Variants of a minibinder against a bacterial SprT-like protein

The target is a bacterial SprT-like domain-containing protein: MRFAYYQRLSPAEQRIYRQSDAVTEVPLRTPATLRPRVEGVREALLQEDRAALQAATQSLARALTERLEVAGVEVEVLETRPSNDEGELHGLYTWAPGQRPRIQVWMRTAKRGRVVAFRTYLRTFLHELCHHLDFLWLELGASFHTEGFFQRESSLFGQLVPPSAGVERSEAADTGKWSTSTRRGRR

The starting minibinder is: MRIFIPPDPNPVEENSEDETGNSAPFIVTLKTGEIERKFYFTIRNRNVSDEELERKVLRLISLVL

Co-folded model of the target and the binder:
Amino acid sequence: MRFAYYQRLSPAEQRIYRQSDAVTEVPLRTPATLRPRVEGVREALLQEDRAALQAATQSLARALTERLEVAGVEVEVLETRPSNDEGELHGLYTWAPGQRPRIQVWMRTAKRGRVVAFRTYLRTFLHELCHHLDFLWLELGASFHTEGFFQRESSLFGQLVPPSAGVERSEAADTGKWSTSTRRGRR
Amino acid sequence: MRIFIPPDPNPVEENSEDETGNSAPFIVTLKTGEIERKFYFTIRNRNVSDEELERKVLRLISLVL
């Protein structure tokens, strides 16, 4: 499905959009072997330790880029999201000639200073990584936010954070959606 | 500067502290010379005109530029 802004793109950009939209998954070999690195991220967030969070996120990024056989990306984790009365910045991907690309993410929300929830943090990091993959893994000339882009982000998330063991499947889970039902009987 | 507002396809448990539910992710590409930046913002109230959204985005970008 094409988002409304597709119609404002040039023909060359529309071709790039369609190439992005056609790739719906980022298959990882043996994704279970990456879970200790994901747990390192979770633990650093629980400890509210920015330096440990940066090291854990960098370690995860390295493993992901190595599995996908693309050049690495530098990860910088900062303390508090930049913000004003309009909103706040969650993530930033920067590319510049002659430098390693950089992902910047923040450990704490701006408004209340709370440590970002694990799932939100990981999703934000994976979002920025998908821009890197658009350029280096898919070799696209531009990185657009297509349905395929978000499906790739969700593909990575689902492989790194599988449903909890002991969760019984519900009728909703039969649709192929990721579900974390915590008890039988829909509550 | 190109501003695109995709649907919010991946709700997260604590991606906003806005009680109204009007917060939405905004994704902005800014290219300055050969430097390219992809910003991921949340904006507290996206239910405004395109012109107001652009002003909000410009003010948010200024936080890191």

Every structure and outcome here is a computed prediction, with no binding measurement behind it.

We begin with K38F, which by the model makes the binder more likely to bind. Position 38 lies on the binder's third strand, which pairs with a target strand. The lysine rests against target Tyr93, His131 and Ser143. Phenylalanine keeps these neighbours and the backbone pairing with Tyr93, gives up a hydrogen bond to Ser143, and reaches Phe135. This largely aromatic patch probably suits a nonpolar side chain better than a charged one. The variant becomes our baseline, the design to beat.

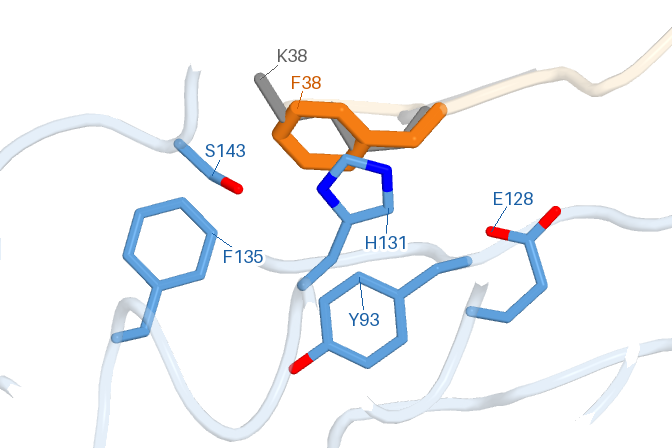
K38F, with the old side chain in gray, the new one in orange, and target Tyr93, His131, Phe135 and Ser143 in blue. In every panel, a dashed line is a polar contact in that particular model; the description keeps to bonds found in a majority of the models.

Further along that strand, F41V leaves the predicted chance of binding about the same. The pose shifts, but valine touches target Leu89 as phenylalanine does, so the large ring seems unnecessary there. The baseline stays.

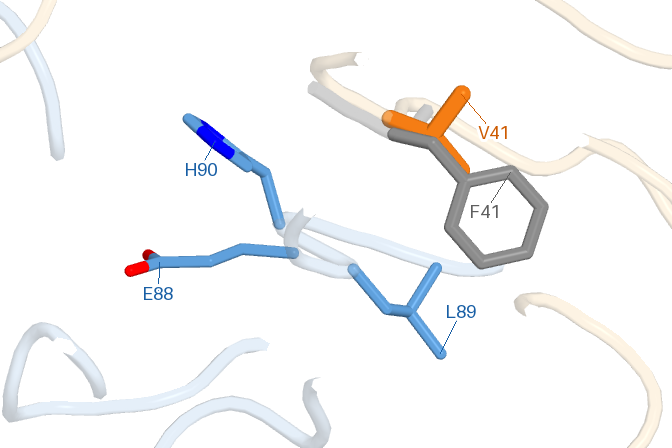
F41V beside target Glu88, Leu89 and His90.

With E19P, in a binder loop, the model again sees no real difference. The glutamate lies against target Thr120, whereas the proline, in a shifted pose, only grazes Lys111. Binder Glu17 meanwhile gains a hydrogen bond to target Thr109, which may offset the loss. We keep the glutamate.

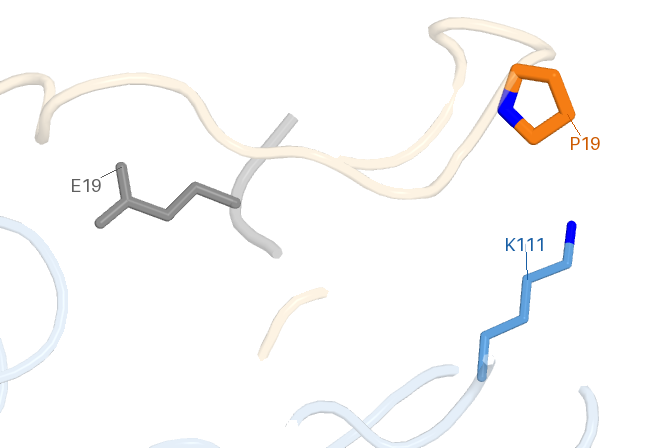
E19P near target Lys111, with the old binder laid onto the new pose.

Now take I27S, E34D and E36T together: by the model, binding is about as likely as before. On the binder's second strand, Ile27 contacts target His127, His145 and Phe150. Serine stays against His145, loses Phe150 and hydrogen-bonds to His127. Binder Asp34 still touches target Pro97, and binder Thr36 preserves the backbone pairing with target Trp95. This variant is set aside.

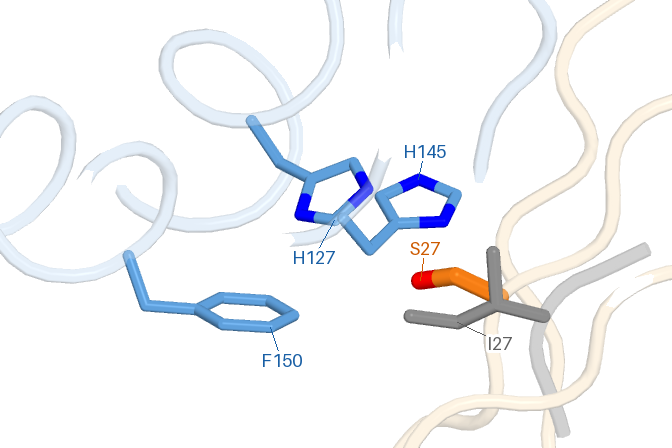
I27S among target His127, His145 and Phe150.

Combining I27S with F41V gives a variant the model finds more likely to bind. In place of isoleucine's nonpolar contacts, Ser27 now hydrogen-bonds to both target His127 and His145, whose rings are natural partners for a hydroxyl. Binder Val41 stays on target Leu89, and the pose shifts. Neither F41V alone nor I27S in its earlier company makes a difference, so the gain may depend on the pair. Both enter the baseline.

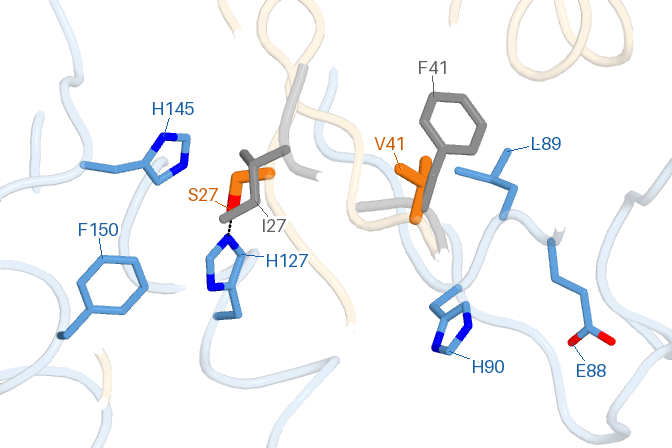
I27S and F41V with target Leu89, His127, His145 and Phe150.

Next is E36Q, and the modelled likelihood of binding hardly moves. Glutamine adds contacts with target Trp95 and Phe135 while keeping glutamate's backbone bond to Trp95. That bond needs no particular side chain, which may explain the indifference. The baseline keeps Glu36.

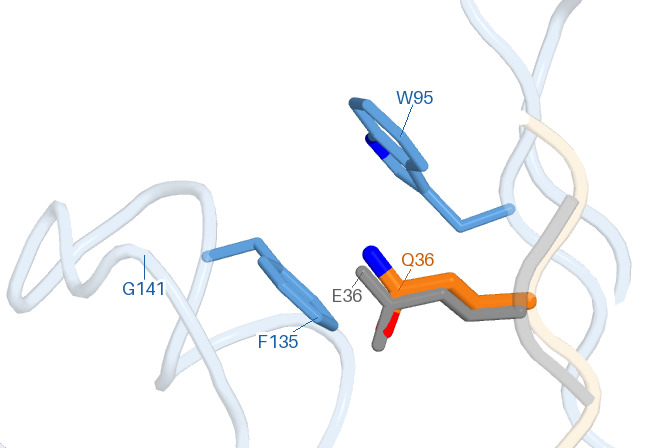
E36Q near target Trp95, Phe135 and Gly141.

The pair E36D and L63F makes binding less likely, according to the model. Asp36 retains the backbone bond to target Trp95. On the binder's helix, Leu63 touches target Pro82 and Ser83, but phenylalanine touches only Pro82. The ring may fit this loop poorly, and aspartate is generally a poor strand former, but we cannot separate the two effects. Neither mutation is kept.

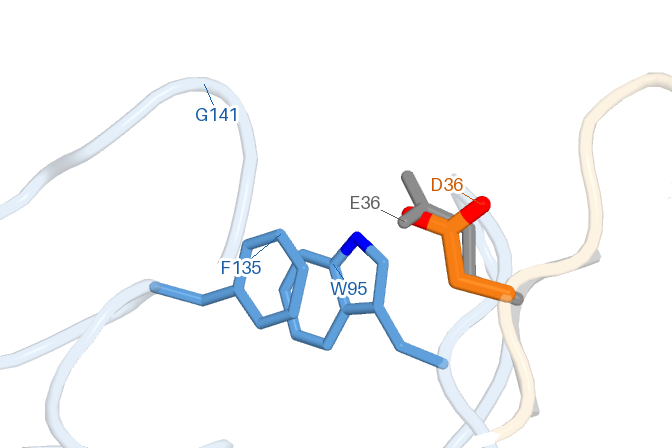
E36D near target Trp95, Phe135 and Gly141.

Now consider P11F, Y40L and R46P, which together make the binder far more likely to bind, by the model. In a binder loop, Pro11 has no stable partner, whereas phenylalanine settles against target His90 and Thr120. On the third strand, Leu40 keeps tyrosine's backbone bonds to target His90 and Gly91 and still lies against His90, Thr124 and His127. Binder position 46 makes no lasting contact before or after.

Because both new nonpolar side chains meet target His90, the smaller leucine may be making room for the incoming ring, though this variant isolates no single mutation. The pose also shifts: binder Ile3 and Phe4 reach target Arg8, while binder Ser27 loses its hydrogen bonds to the histidines. All three mutations join the baseline.

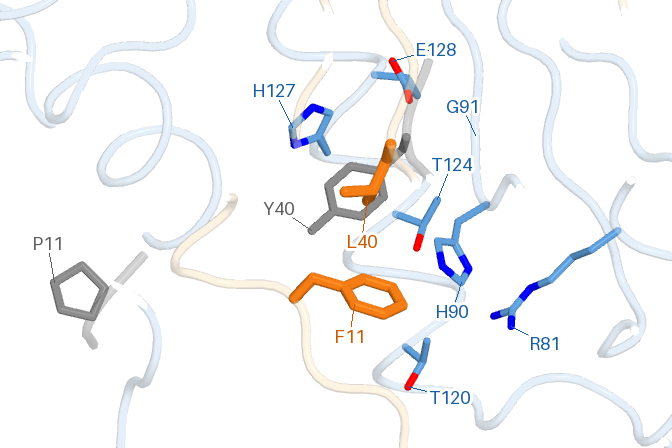
Y40L and P11F with target His90, Gly91, Thr120, Thr124 and His127.

N47D comes out neither more nor less likely to bind in the model. The binder's loop asparagine hydrogen-bonds to target Arg187, and aspartate, despite its complementary charge, holds no steady contact. Arg187 ends the target chain and may be too mobile to offer much. Asn47 stays.

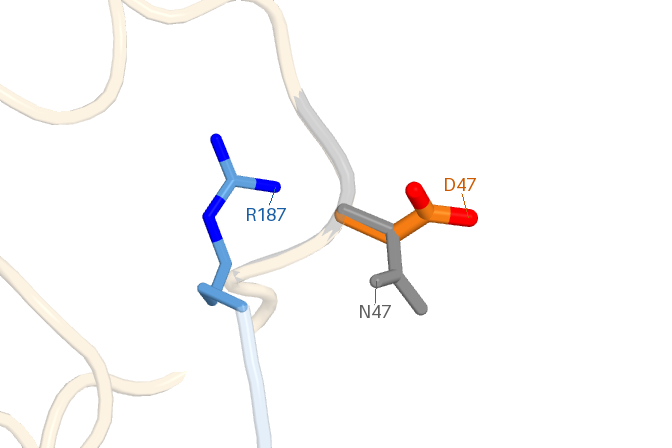
N47D and target Arg187.

Three loop mutations, N15D, E17D and E19D, also leave the predicted chance of binding level. Position 15 goes from no stable contact to brushing target Thr109 and Arg114. Asp17 keeps glutamate's hydrogen bonds to target Thr109, Lys111 and Arg112, though it sits near the like-charged Glu88. Position 19 trades a salt bridge with target Lys111 for one with Arg112. This basic target loop seems to accept either length of acid, and the baseline is unchanged.

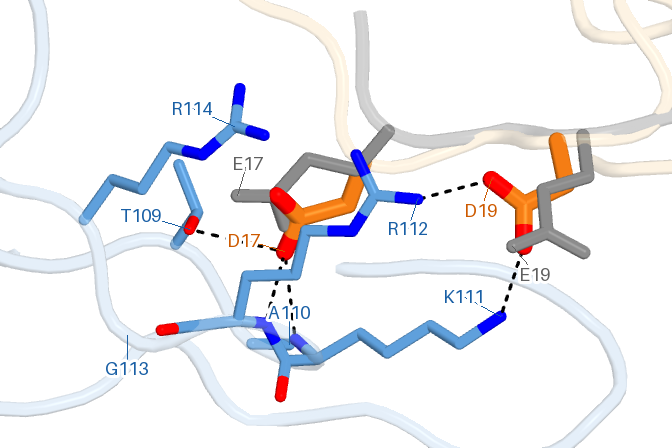
E17D and E19D along the target loop from Thr109 to Arg114.

Back on the third strand, F38L is about as likely to bind as the baseline, by the model. Leucine holds on to target Tyr93 and His131 but loses Phe135 and Ser143, while binder Glu36 picks up Phe135. So the earlier gain here probably reflects nonpolar character more than the ring itself. We carry on with Phe38.

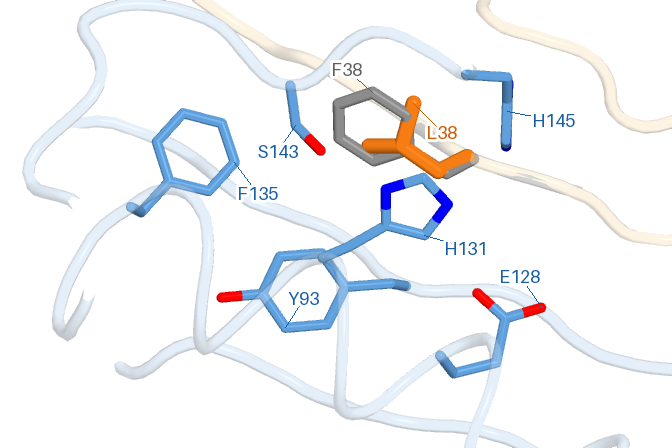
F38L among target Tyr93, His131, Phe135 and Ser143.

With F4N, E17A and L40Y, the model judges binding far less likely. On the binder's first strand, Phe4 nestles against target Tyr5, Arg8 and Leu9, whereas asparagine only skims Tyr5 and His145. Alanine at 17 gives up the hydrogen bonds to target Thr109, Lys111 and Arg112. Tyr40 keeps the strand pairing but loses target Thr124, and binder Phe11 comes away from target His90 and Thr120. That fits the idea that two rings crowd each other here, although any of the three mutations could contribute. None is kept.

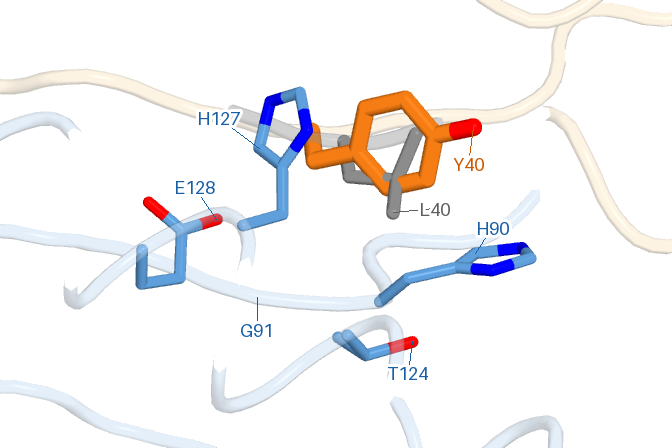
L40Y with target His90, Gly91, Thr124 and His127.

E17D on its own makes no clear difference to the predicted likelihood of binding. Like glutamate, aspartate hydrogen-bonds to target Thr109 and to the backbone of Lys111 and Arg112. It also comes near target Glu88, apparently at little cost while those bonds survive. The baseline retains Glu17.

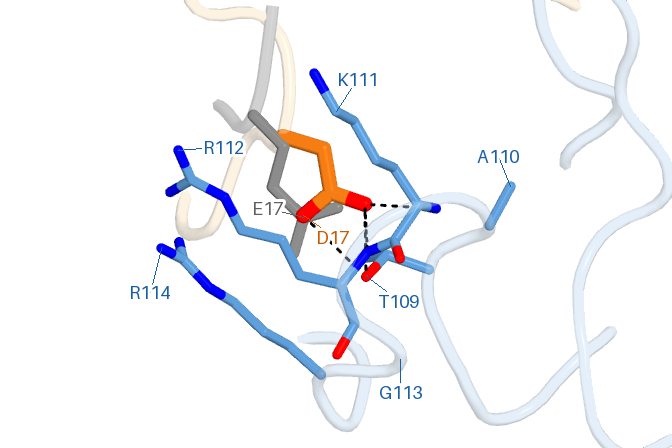
E17D beside target Thr109, Lys111 and Arg112.

Turning to S27Y, we get a variant less likely to bind, by the model. Serine touches only target His145, while tyrosine also reaches His127 and Phe150, much as the original isoleucine does. But the pose shifts, breaking the salt bridge from binder Arg2 to target Glu13 and the contacts of binder Ile3 and Phe4 with target Arg8. Bulk here seems to buy local contact at the expense of the fit elsewhere, and Ser27 remains.

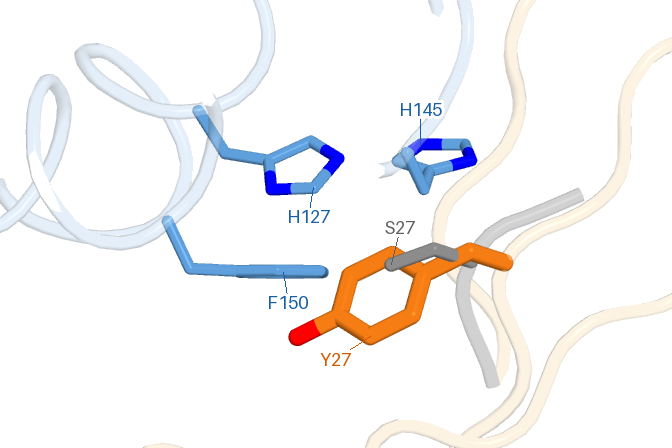
S27Y among target His127, His145 and Phe150.

The combination P6T, E13D and E34D leaves the modelled prospect of binding much as it is. Binder Pro6 touches target Phe3, Tyr5 and His145, and threonine keeps only Phe3. The shorter acids preserve their partners, with position 13 salt-bridged to target Arg81 and position 34 against target Pro97. A new salt bridge from binder Glu14 to target Arg119 may balance the losses. The baseline stands.

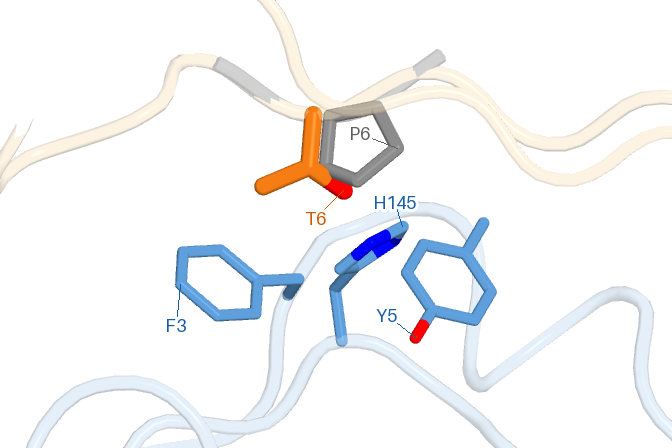
P6T near target Phe3, Tyr5 and His145.

F11Q lowers the predicted likelihood of binding. Where phenylalanine sits against target His90 and Thr120, glutamine makes only glancing contact with them and with Thr124, and binder Thr42 loses a backbone hydrogen bond to target His90. This single mutation shows that Phe11 matters in its own right, probably because its broad nonpolar face covers the site as a flexible amide cannot. We keep it.

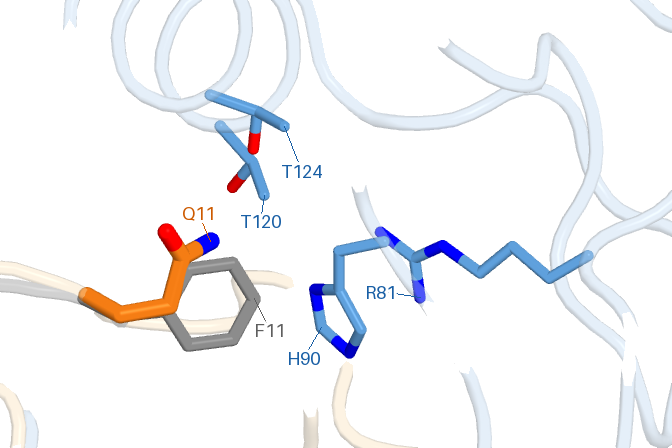
F11Q with target Arg81, His90, Thr120 and Thr124.

The best design overall therefore carries P11F, I27S, K38F, Y40L, F41V and R46P, and by the model it is far more likely to bind than the start. Its sequence is: MRIFIPPDPNFVEENSEDETGNSAPFSVTLKTGEIERFFLVTIRNPNVSDEELERKVLRLISLVL

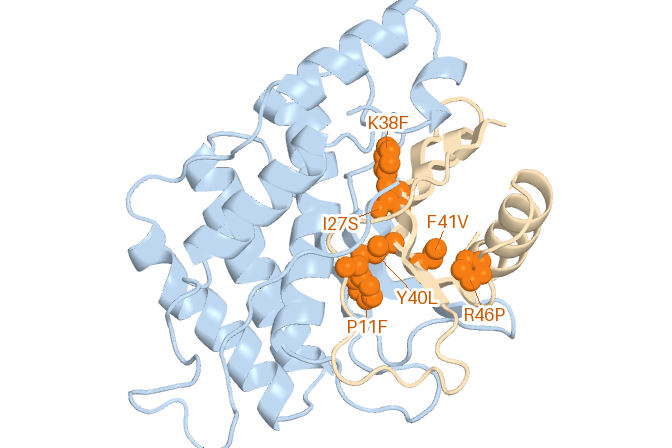
The whole final complex, with the target in pale blue, the binder in pale orange and the side chains that differ from the start as orange spheres.

So what does this target want? The predictions favor a binder strand, from position 36 to 44, paired backbone to backbone with the target between Glu86 and Trp95. Along it they favor nonpolar side chains: phenylalanine or leucine at 38 against target Tyr93 and His131, and no more than a valine is needed at 41 against target Leu89. Around target His90, they favor binder Phe11 together with Leu40. At binder position 27, a small serine alongside Val41 fares best. Binder Phe4 and an acid at 17 look worth preserving, though their removal is only seen in combination.

The predictions argue against lysine at 38, glutamine at 11, tyrosine at 27 and, less certainly, tyrosine at 40 beside Phe11 or Asp36 together with Phe63. Swapping one acid for another in the binder's loops changes little.